Antibody Fv design against a HicA family toxin

Target, a bacterial HicA family toxin from a type II toxin-antitoxin system: MPKKIRELIRELGNSGFYEISRAGKGSHRKFAHLNYSGSVTVSGNPSDDAKPYQEKQVRIASEVTKS

Starting Fv: VH: QVQLVQSGAEVKKPGSSVKVSCKASGGILRNLTIGWVRQAPGQGLEWVGSVKLITGTTNYARKFQGRVTITADKSSNIAYMELTSLRFEDTAVYYCARDLLLPDDETGRDIILTIPVWGQGTTVTVSS VL: QSALTQPPSASGSPGQSVTISCTGTYNSNGDRGYVSWYQQHAGKVPKLMIFEDNRRTSGVPDRFSGSKSGNTASLTVSGLQAEDEADYYCSSSGSGGTTLVFGGGTKLTVL

The two are predicted to dock like this:
Amino acid sequence: MPKKIRELIRELGNSGFYEISRAGKGSHRKFAHLNYSGSVTVSGNPSDDAKPYQEKQVRIASEVTKS
Amino acid sequence: QVQLVQSGAEVKKPGSSVKVSCKASGGILRNLTIGWVRQAPGQGLEWVGSVKLITGTTNYARKFQGRVTITADKSSNIAYMELTSLRFEDTAVYYCARDLLLPDDETGRDIILTIPVWGQGTTVTVSS
Amino acid sequence: QSALTQPPSASGSPGQSVTISCTGTYNSNGDRGYVSWYQQHAGKVPKLMIFEDNRRTSGVPDRFSGSKSGNTASLTVSGLQAEDEADYYCSSSGSGGTTLVFGGGTKLTVL
């Protein structure tokens, strides 16, 4: 069962990721974490179904930033 | 969670060169950027330059252009900073640091957001 | 390369607030840089306190706050405590964002 984009954003937030102000336009939102190399870009409306690559990207980012 | 461990202190003569190493371990090592910052005794912090470990891409502060070479060995996750033609004024603590980058969609370049992780520092003393 | 200007010193008594300025946060192309603040106690490595202008790192008390308006960033330390005595450095992205510039540093004394 695919997750919603808002669920992915919540998972990022629960892992300590924050949305970067002054970055991205439209539906592309960028998230950073001090312990994560790079950023995570999440596209799509919060109510949309996430694509498999988005779920994987967020899962990996969340796992590697857990203590 | 990434940890940076630097090589030991160096004493060098004017006109010689020094090469300081910085090994990254722990945490996520993919796509790391290692920066170098120095601090002369009683002075402030100076950014020297950086290298992306995977690509070897470098950026240097203008002040050090031509005298510094920053390299990476991606197989071992070690970055190196070599400073040549040493002067007494190069006496300083040299820190490696992990830079956190943010891709800029407009330029396609990475912006340095902040420096969250610092190595322990390597004292380089230039003395006759 | 852009220069960042900080006052060389600042002071306050325990319990008071002190604000340290950092001017020149626009790079040479007029782009706004992301501002960070670092605390360095004597003989220690710098510690990141504030990043992206006003975000505290984990474990930094909320009495440390950052702000930015125009070309000037500010670090405010409220409720001063003896352990806040340290050197404080701001940083901002340099030209094109690919370099970094530090301010000259501010020595904060708690009276």

The site comprises the target loop from Y18 to K25, strand residues H28, K30 and A32, the loop from H33 to S39, and V64 in a helix. Binder positions take the prefix H: (heavy) or L: (light) and are numbered sequentially along each chain; unprefixed residues are the target's. All structures and binding outcomes here are computed predictions, with no assay behind them. Each candidate is built from and compared with the incumbent, the best design so far.

Candidate 1 changes L to P at position H:32, R to S at H:98, L to K at H:102 and F to Y at framework position L:51. Predicted affinity is lower. Neither this candidate nor the start docks reliably, so contacts cannot explain the drop. The start remains the incumbent.

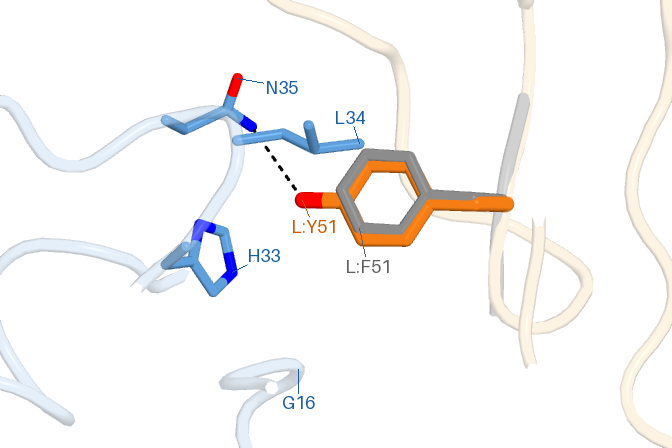
F to Y at L:51 near target G16, H33, L34 and N35, with the old binder overlaid on the new pose (old side chain gray, new orange, target blue). Each close-up shows one of several predicted models, with close polar atoms joined by dashes; the text follows the consensus of the predictions, so the two can differ.

Candidate 2 changes R to Q at position H:30 in CDR-H1 and is predicted to be neutral. H:Q30 forms a backbone hydrogen bond to target S37, which needs no particular side chain. The change is not kept.

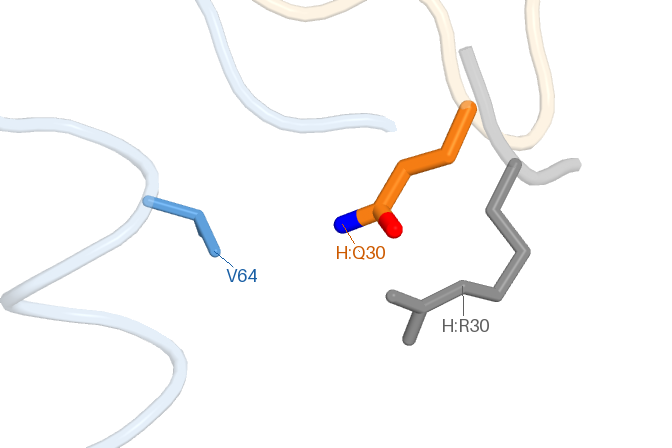
R to Q at H:30, with target V64.

Candidate 3 changes L to T at position H:101 in CDR-H3. Predicted affinity is much higher, and this becomes the incumbent. The Fv now has a credible pose, yet H:T101 makes no consistent target contact. The smaller, beta-branched side chain may help shape the loop, but the contacts do not explain the gain.

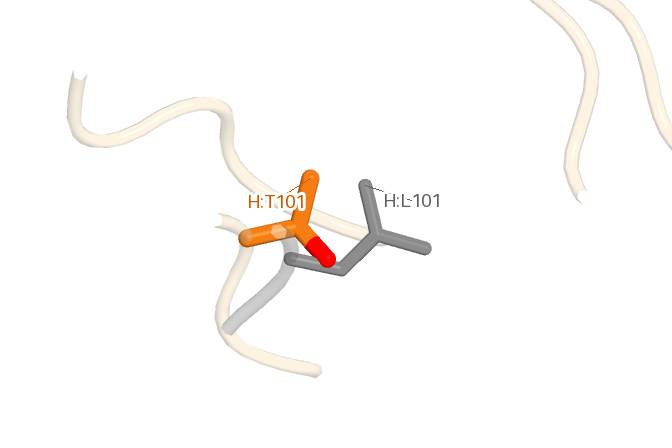
L to T at H:101, with no target residue close enough to draw.

Candidate 4 changes L to F at position H:102, R to Y at L:32 and T to R at L:57. The set is predicted to be beneficial and is carried forward. Where leucine meets only target I20, the larger ring reaches I20, A23 and K30, and neighboring H:P103 gains a backbone hydrogen bond to K30. In CDR-L2, L:R57 rests against target L34, which threonine only grazes. L:32 in CDR-L1 still just brushes R22. Broader packing plausibly helps, though no change is isolated.

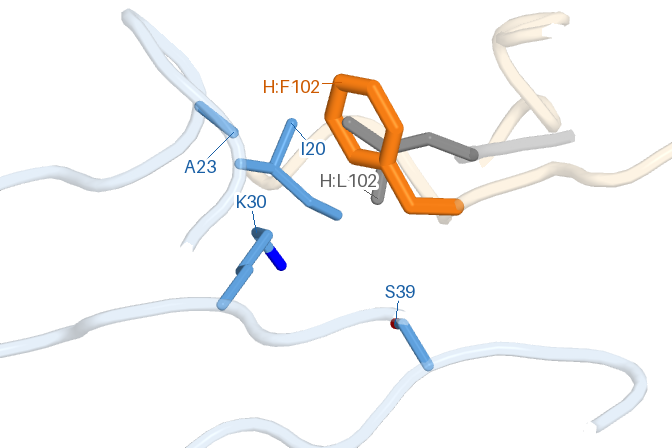
L to F at H:102, with target I20, A23, K30 and S39.

Candidate 5 changes N to D at position H:31, L to Q at H:32 and R to G at L:55. Predicted affinity falls, and the incumbent stays. Both CDR-H1 positions remain marginal contacts near target S37. The clearest loss is in CDR-L2, where glycine has no side chain to replace the arginine lying against target Y18.

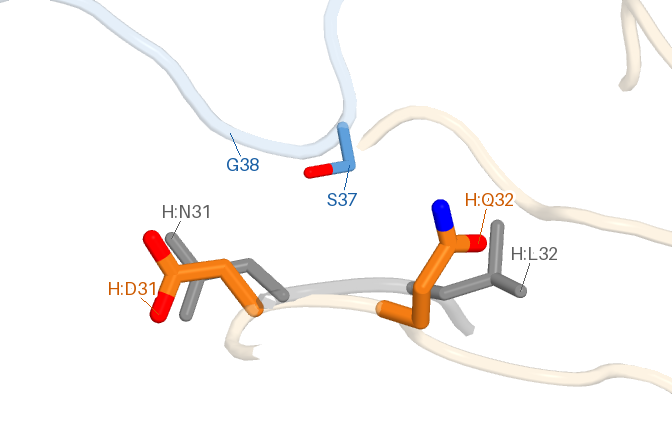
N to D at H:31 and L to Q at H:32, with target S37 and G38.

Candidate 6 changes L to D at position H:32, leaving predicted affinity about the same. Aspartate packs against target S37 and hydrogen bonds to it, whereas leucine hardly reaches it. The bond may only repay the cost of stripping water from the carboxylate. Leucine stays.

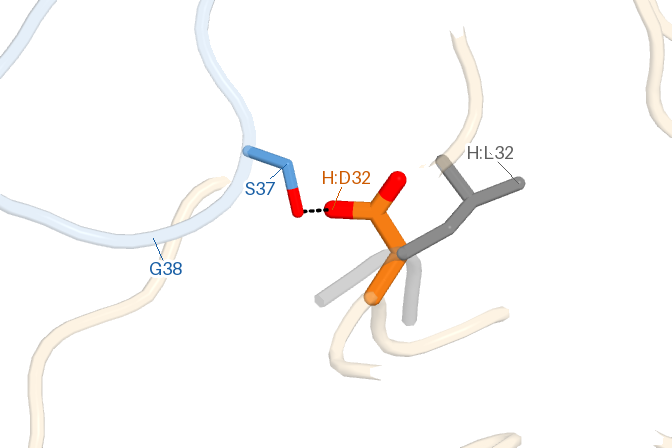
L to D at H:32, with target S37 and G38.

Candidate 7 changes F to I at position H:102, D to Y at H:105 and E to D at L:52. The combination is predicted to be neutral and is set aside. CDR-H3 loses its H:102 packing with target A23 and K30, along with the H:D105 salt bridge and H:P103 backbone bond to K30. Meanwhile L:D52 keeps glutamate's contacts with Y18 and S21 and adds packing with S21, L:Y34 gains packing with S21 and R22, and the H:R30 backbone bonds to S37. Gains and losses may cancel.

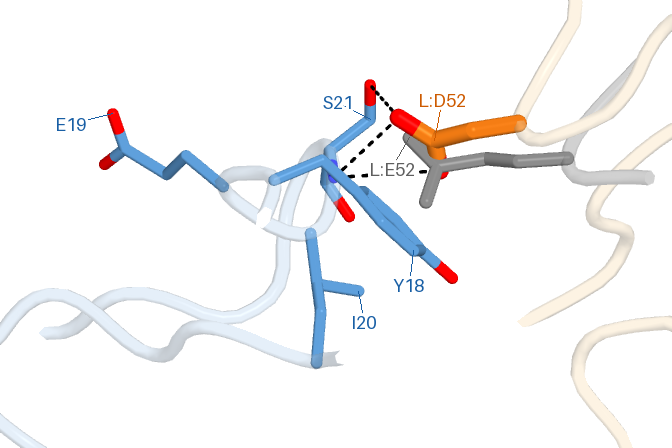
E to D at L:52, with target Y18, E19, I20 and S21.

Candidate 8 changes E to D at position H:106, R to K at H:109, G to D at L:33 and S to P at L:93. Predicted affinity is higher, and all four enter the incumbent. Two glancing contacts become salt bridges: H:D106 with target K25, and L:D33 with target R22. Pairing acids with this basic loop is the likeliest explanation. H:109 in CDR-H3 and L:93 in CDR-L3 make no lasting contact before or after.

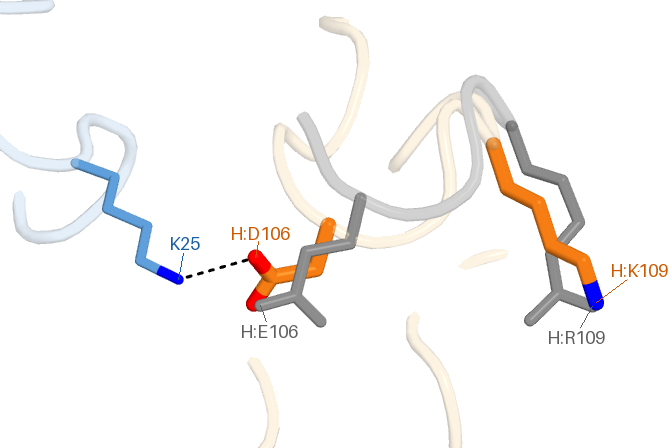
E to D at H:106 and R to K at H:109, with target K25.

Candidate 9 changes F to L at position H:102, D to E at H:106 and D to A at H:110. The set is predicted to be strongly deleterious and is dropped. Leucine holds target I20 and K30 but loses A23. H:E106 still pairs with K25, although H:D105 loses its hydrogen bond to that residue's backbone. H:110 has no steady contact either way. These losses look modest for so large a drop, so loop shape may also matter.

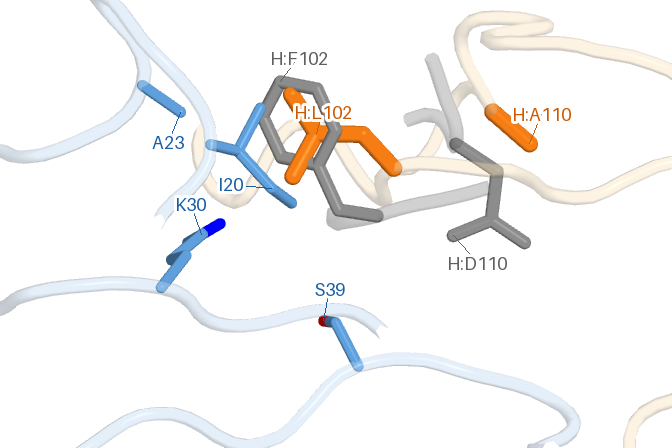
F to L at H:102 and D to A at H:110, with target I20, A23 and K30.

Candidate 10 changes D to Y at position H:104. Predicted affinity is lower, so aspartate stays. Aspartate only skims target K30, and tyrosine only skims K25 and K30. The neighbors suffer instead: H:D105 loses its K30 salt bridge and its bond to the K25 backbone, and H:D106 loses its K25 salt bridge. Added bulk or lost charge probably unsettles this acidic stretch.

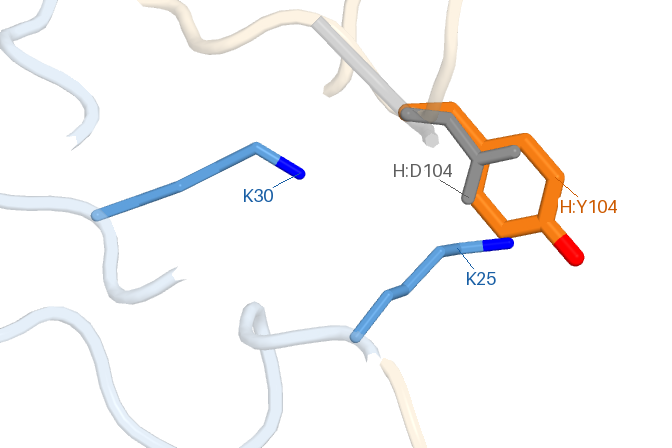
D to Y at H:104, with target K25 and K30.

Candidate 11 changes I to N at position H:28, T to R at H:101, F to L at H:102 and P to Y at H:103. Together they are predicted to be deleterious, and none is kept. In CDR-H1, H:I28 packs against target Y36 and V64 and bonds to S37 through its backbone; polar asparagine merely grazes them. The three CDR-H3 positions retain their contacts, but H:D105 loses its bond to the K25 backbone. A new bond from L:R55 to the E19 backbone evidently does not compensate.

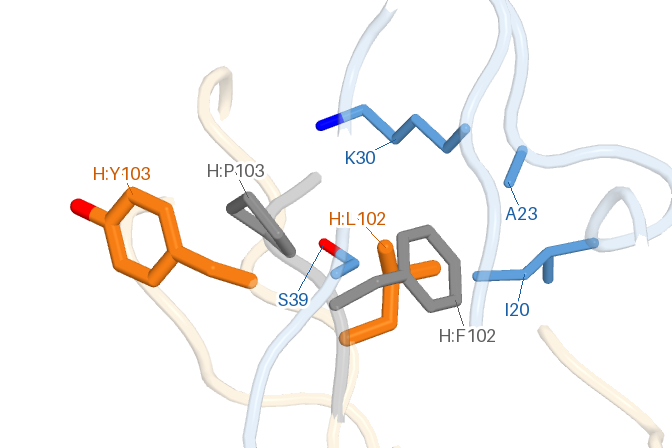
F to L at H:102 and P to Y at H:103, with target I20, A23 and K30.

Candidate 12 changes I to T at position H:28, F to L at H:102, P to V at H:103 and R to H at L:55. Predicted affinity is far lower, and the incumbent stands. H:T28 retains only target V64, and H:L102 loses A23, while H:V103 and L:H55 preserve the old contacts. Elsewhere, H:L100 loses packing with target H33, L:Y34 loses packing with S21, and H:D105 loses its K25 backbone bond. The fit appears looser across the site.

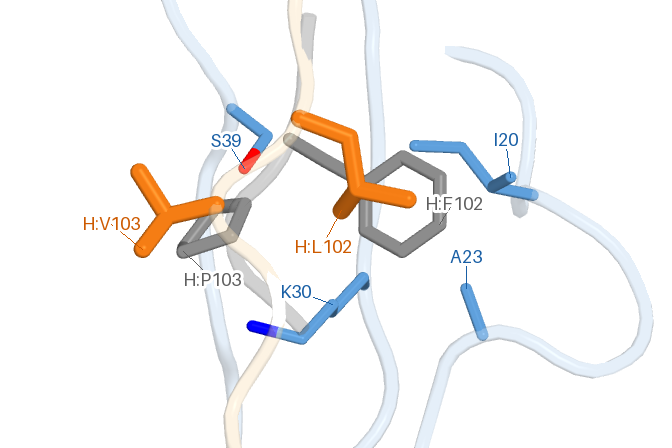
F to L at H:102 and P to V at H:103, with target I20, A23 and K30.

Candidate 13 changes R to H at position H:30, L to H at H:113 and D to N at L:33. Predicted affinity drops sharply, and the set is discarded. Uncharged L:N33 forfeits the salt bridge to target R22. In CDR-H3, H:H113 trades hydrophobic contact with I20 for packing and a hydrogen bond with Y18, while H:F102 loses A23 and H:D105 its K25 backbone bond. These losses seem to outweigh new packing of L:Y32 against R22 and a faint touch of H:H30 on S37.

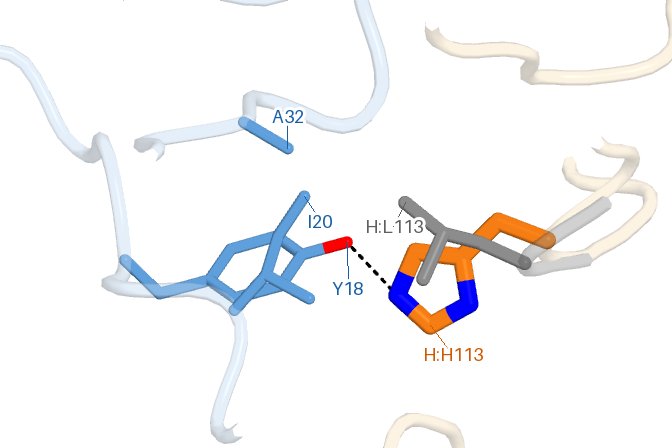
L to H at H:113, with target Y18, I20 and A32.

Candidate 14 changes F to G at position H:102, D to Q at H:105 and D to E at H:106. This is predicted to be highly deleterious and is not adopted. Glycine gives up all of the ring's packing. H:Q105 shifts to target R22, A23 and G24, and H:E106 disengages, so both lysine salt bridges disappear. The backbone bonds from H:I28 and H:P103 go too. Lost packing and lost charge pairing probably both contribute.

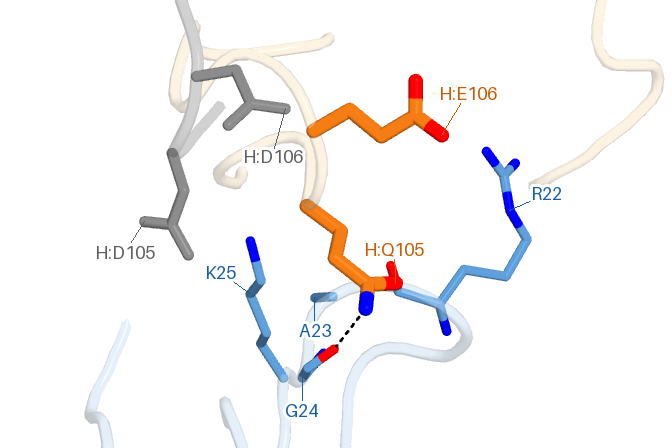
D to Q at H:105 and D to E at H:106 near target R22 to K25, with the old binder overlaid on the new pose.

Candidate 15 changes R to Y at position H:30, D to E at H:105, Y to A at L:34 and R to P at L:57. Predicted affinity is much lower, and the incumbent holds. Alanine cannot replace L:Y34, which covers target I20 and S21 and bonds to the S21 backbone. The longer H:E105 keeps the K30 salt bridge but leaves K25. L:P57 still meets target L34, and H:Y30 gains a backbone bond to S37, but those from H:I28 and H:P103 are lost.

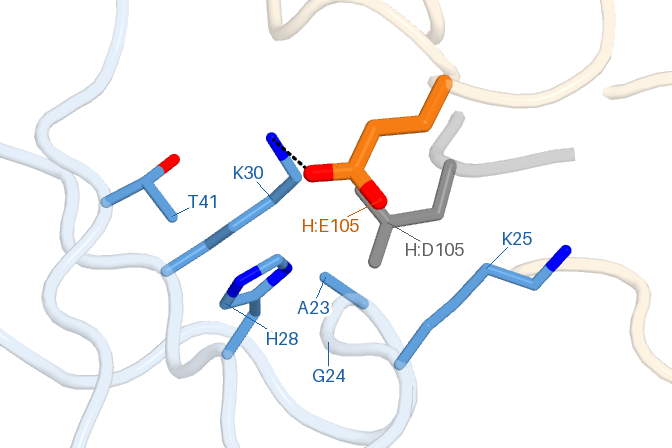
D to E at H:105, with target G24, K25, H28 and K30.

Candidate 16 changes L to D at position H:32, now on the current incumbent. It is again predicted to be neutral and is not retained. A hydrogen bond replaces a light touch on target S37, suggesting once more that this bond adds little.

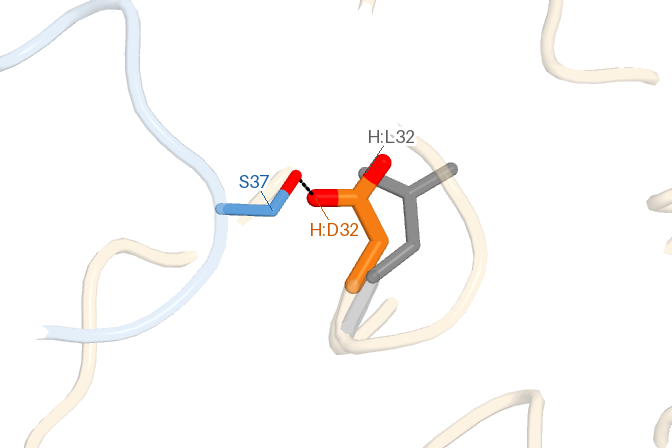
L to D at H:32, with target S37.

Candidate 17 changes I to V at position H:28, P to R at H:103, D to S at H:105 and P to I at H:116. A large fall in predicted affinity rules it out. H:S105 offers target K30 a hydrogen bond in place of a salt bridge and loses K25, and the shorter H:V28 holds only V64. H:R103 keeps its backbone bond, though its charge may be unwelcome beside K30. H:I116 still meets target L34, but L:L48 loses that residue and H:L100 loses target H33.

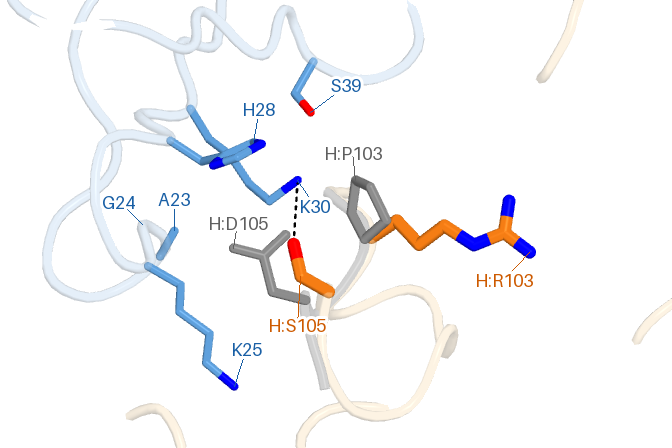
D to S at H:105 and P to R at H:103, with target K25, H28, K30 and S39.

Candidate 18 changes T to S at position H:101, D to V at H:106, P to G at H:116 and R to L at L:55. Predicted affinity is lower, and the incumbent stays. Valine cannot form the salt bridge to target K25, and glycine loses proline's packing with target L34. H:S101 and L:L55 make the same contacts as before. Extra packing of H:L100 with Y18 and A32 apparently falls short of covering the losses.

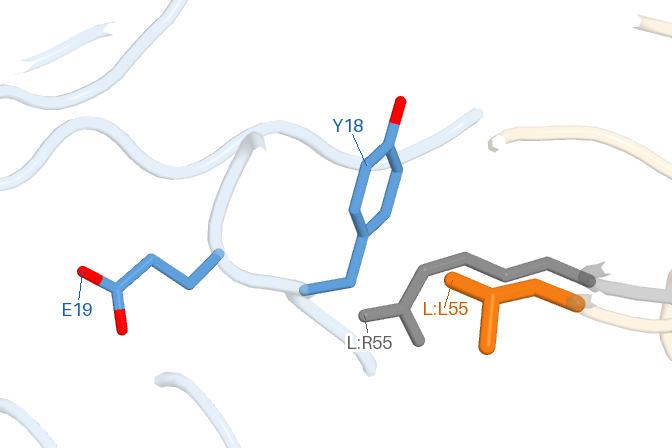
R to L at L:55, with target Y18 and E19.

The best design is candidate 8, with a confidently modelled interface and far higher predicted affinity than the start. It carries H:T101, H:F102, H:D106, H:K109, L:Y32, L:D33, L:R57 and L:P93.

Final Fv: VH: QVQLVQSGAEVKKPGSSVKVSCKASGGILRNLTIGWVRQAPGQGLEWVGSVKLITGTTNYARKFQGRVTITADKSSNIAYMELTSLRFEDTAVYYCARDLTFPDDDTGKDIILTIPVWGQGTTVTVSS VL: QSALTQPPSASGSPGQSVTISCTGTYNSNGDYDYVSWYQQHAGKVPKLMIFEDNRRRSGVPDRFSGSKSGNTASLTVSGLQAEDEADYYCSSPGSGGTTLVFGGGTKLTVL

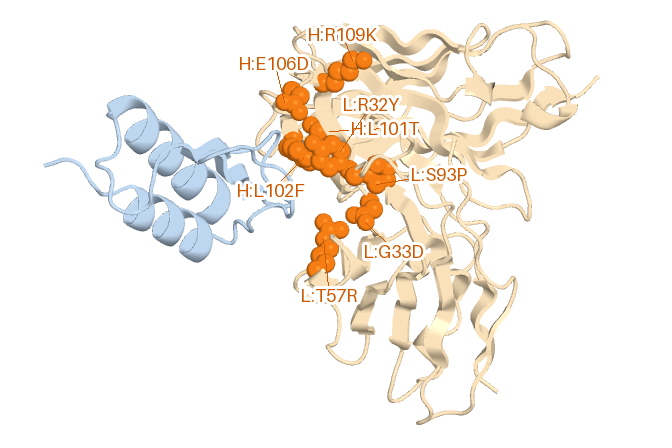
The final complex, with the target pale blue, the binder pale orange and side chains that differ from the start as orange spheres.

The predictions favor short acidic side chains facing the target's basic residues: H:D105 at K30 and the K25 backbone, H:D106 at K25, and L:D33 at R22, where nearby L:K68 remains a like charge. They also favor hydrophobic and aromatic cover. H:F102, H:L113 and L:Y34 surround target I20, and H:I28 sits against Y36 and V64. H:L100, H:P116, L:L48, L:F51 and L:R57 gather around target L34, while L:F51, L:E52 and L:R55 line Y18. Hydrogen bonds from H:R98 to the backbone of target L34 and Y36, from L:E52 to S21, and from the H:P103 backbone to K30 complete the interface.

The cleanest evidence concerns two CDR-H3 positions with little direct contact: the predictions prefer threonine to leucine at H:101 and aspartate to tyrosine at H:104. Other preferences come from grouped changes and are less certain, and one neutral candidate replaces both H:F102 and H:D105. With that caution, the predictions argue against neutralizing the salt-bridging aspartates, shrinking H:I28 or L:Y34, or putting glycine where a side chain packs. Extra hydrogen bonds to target S37 bring no evident predicted gain.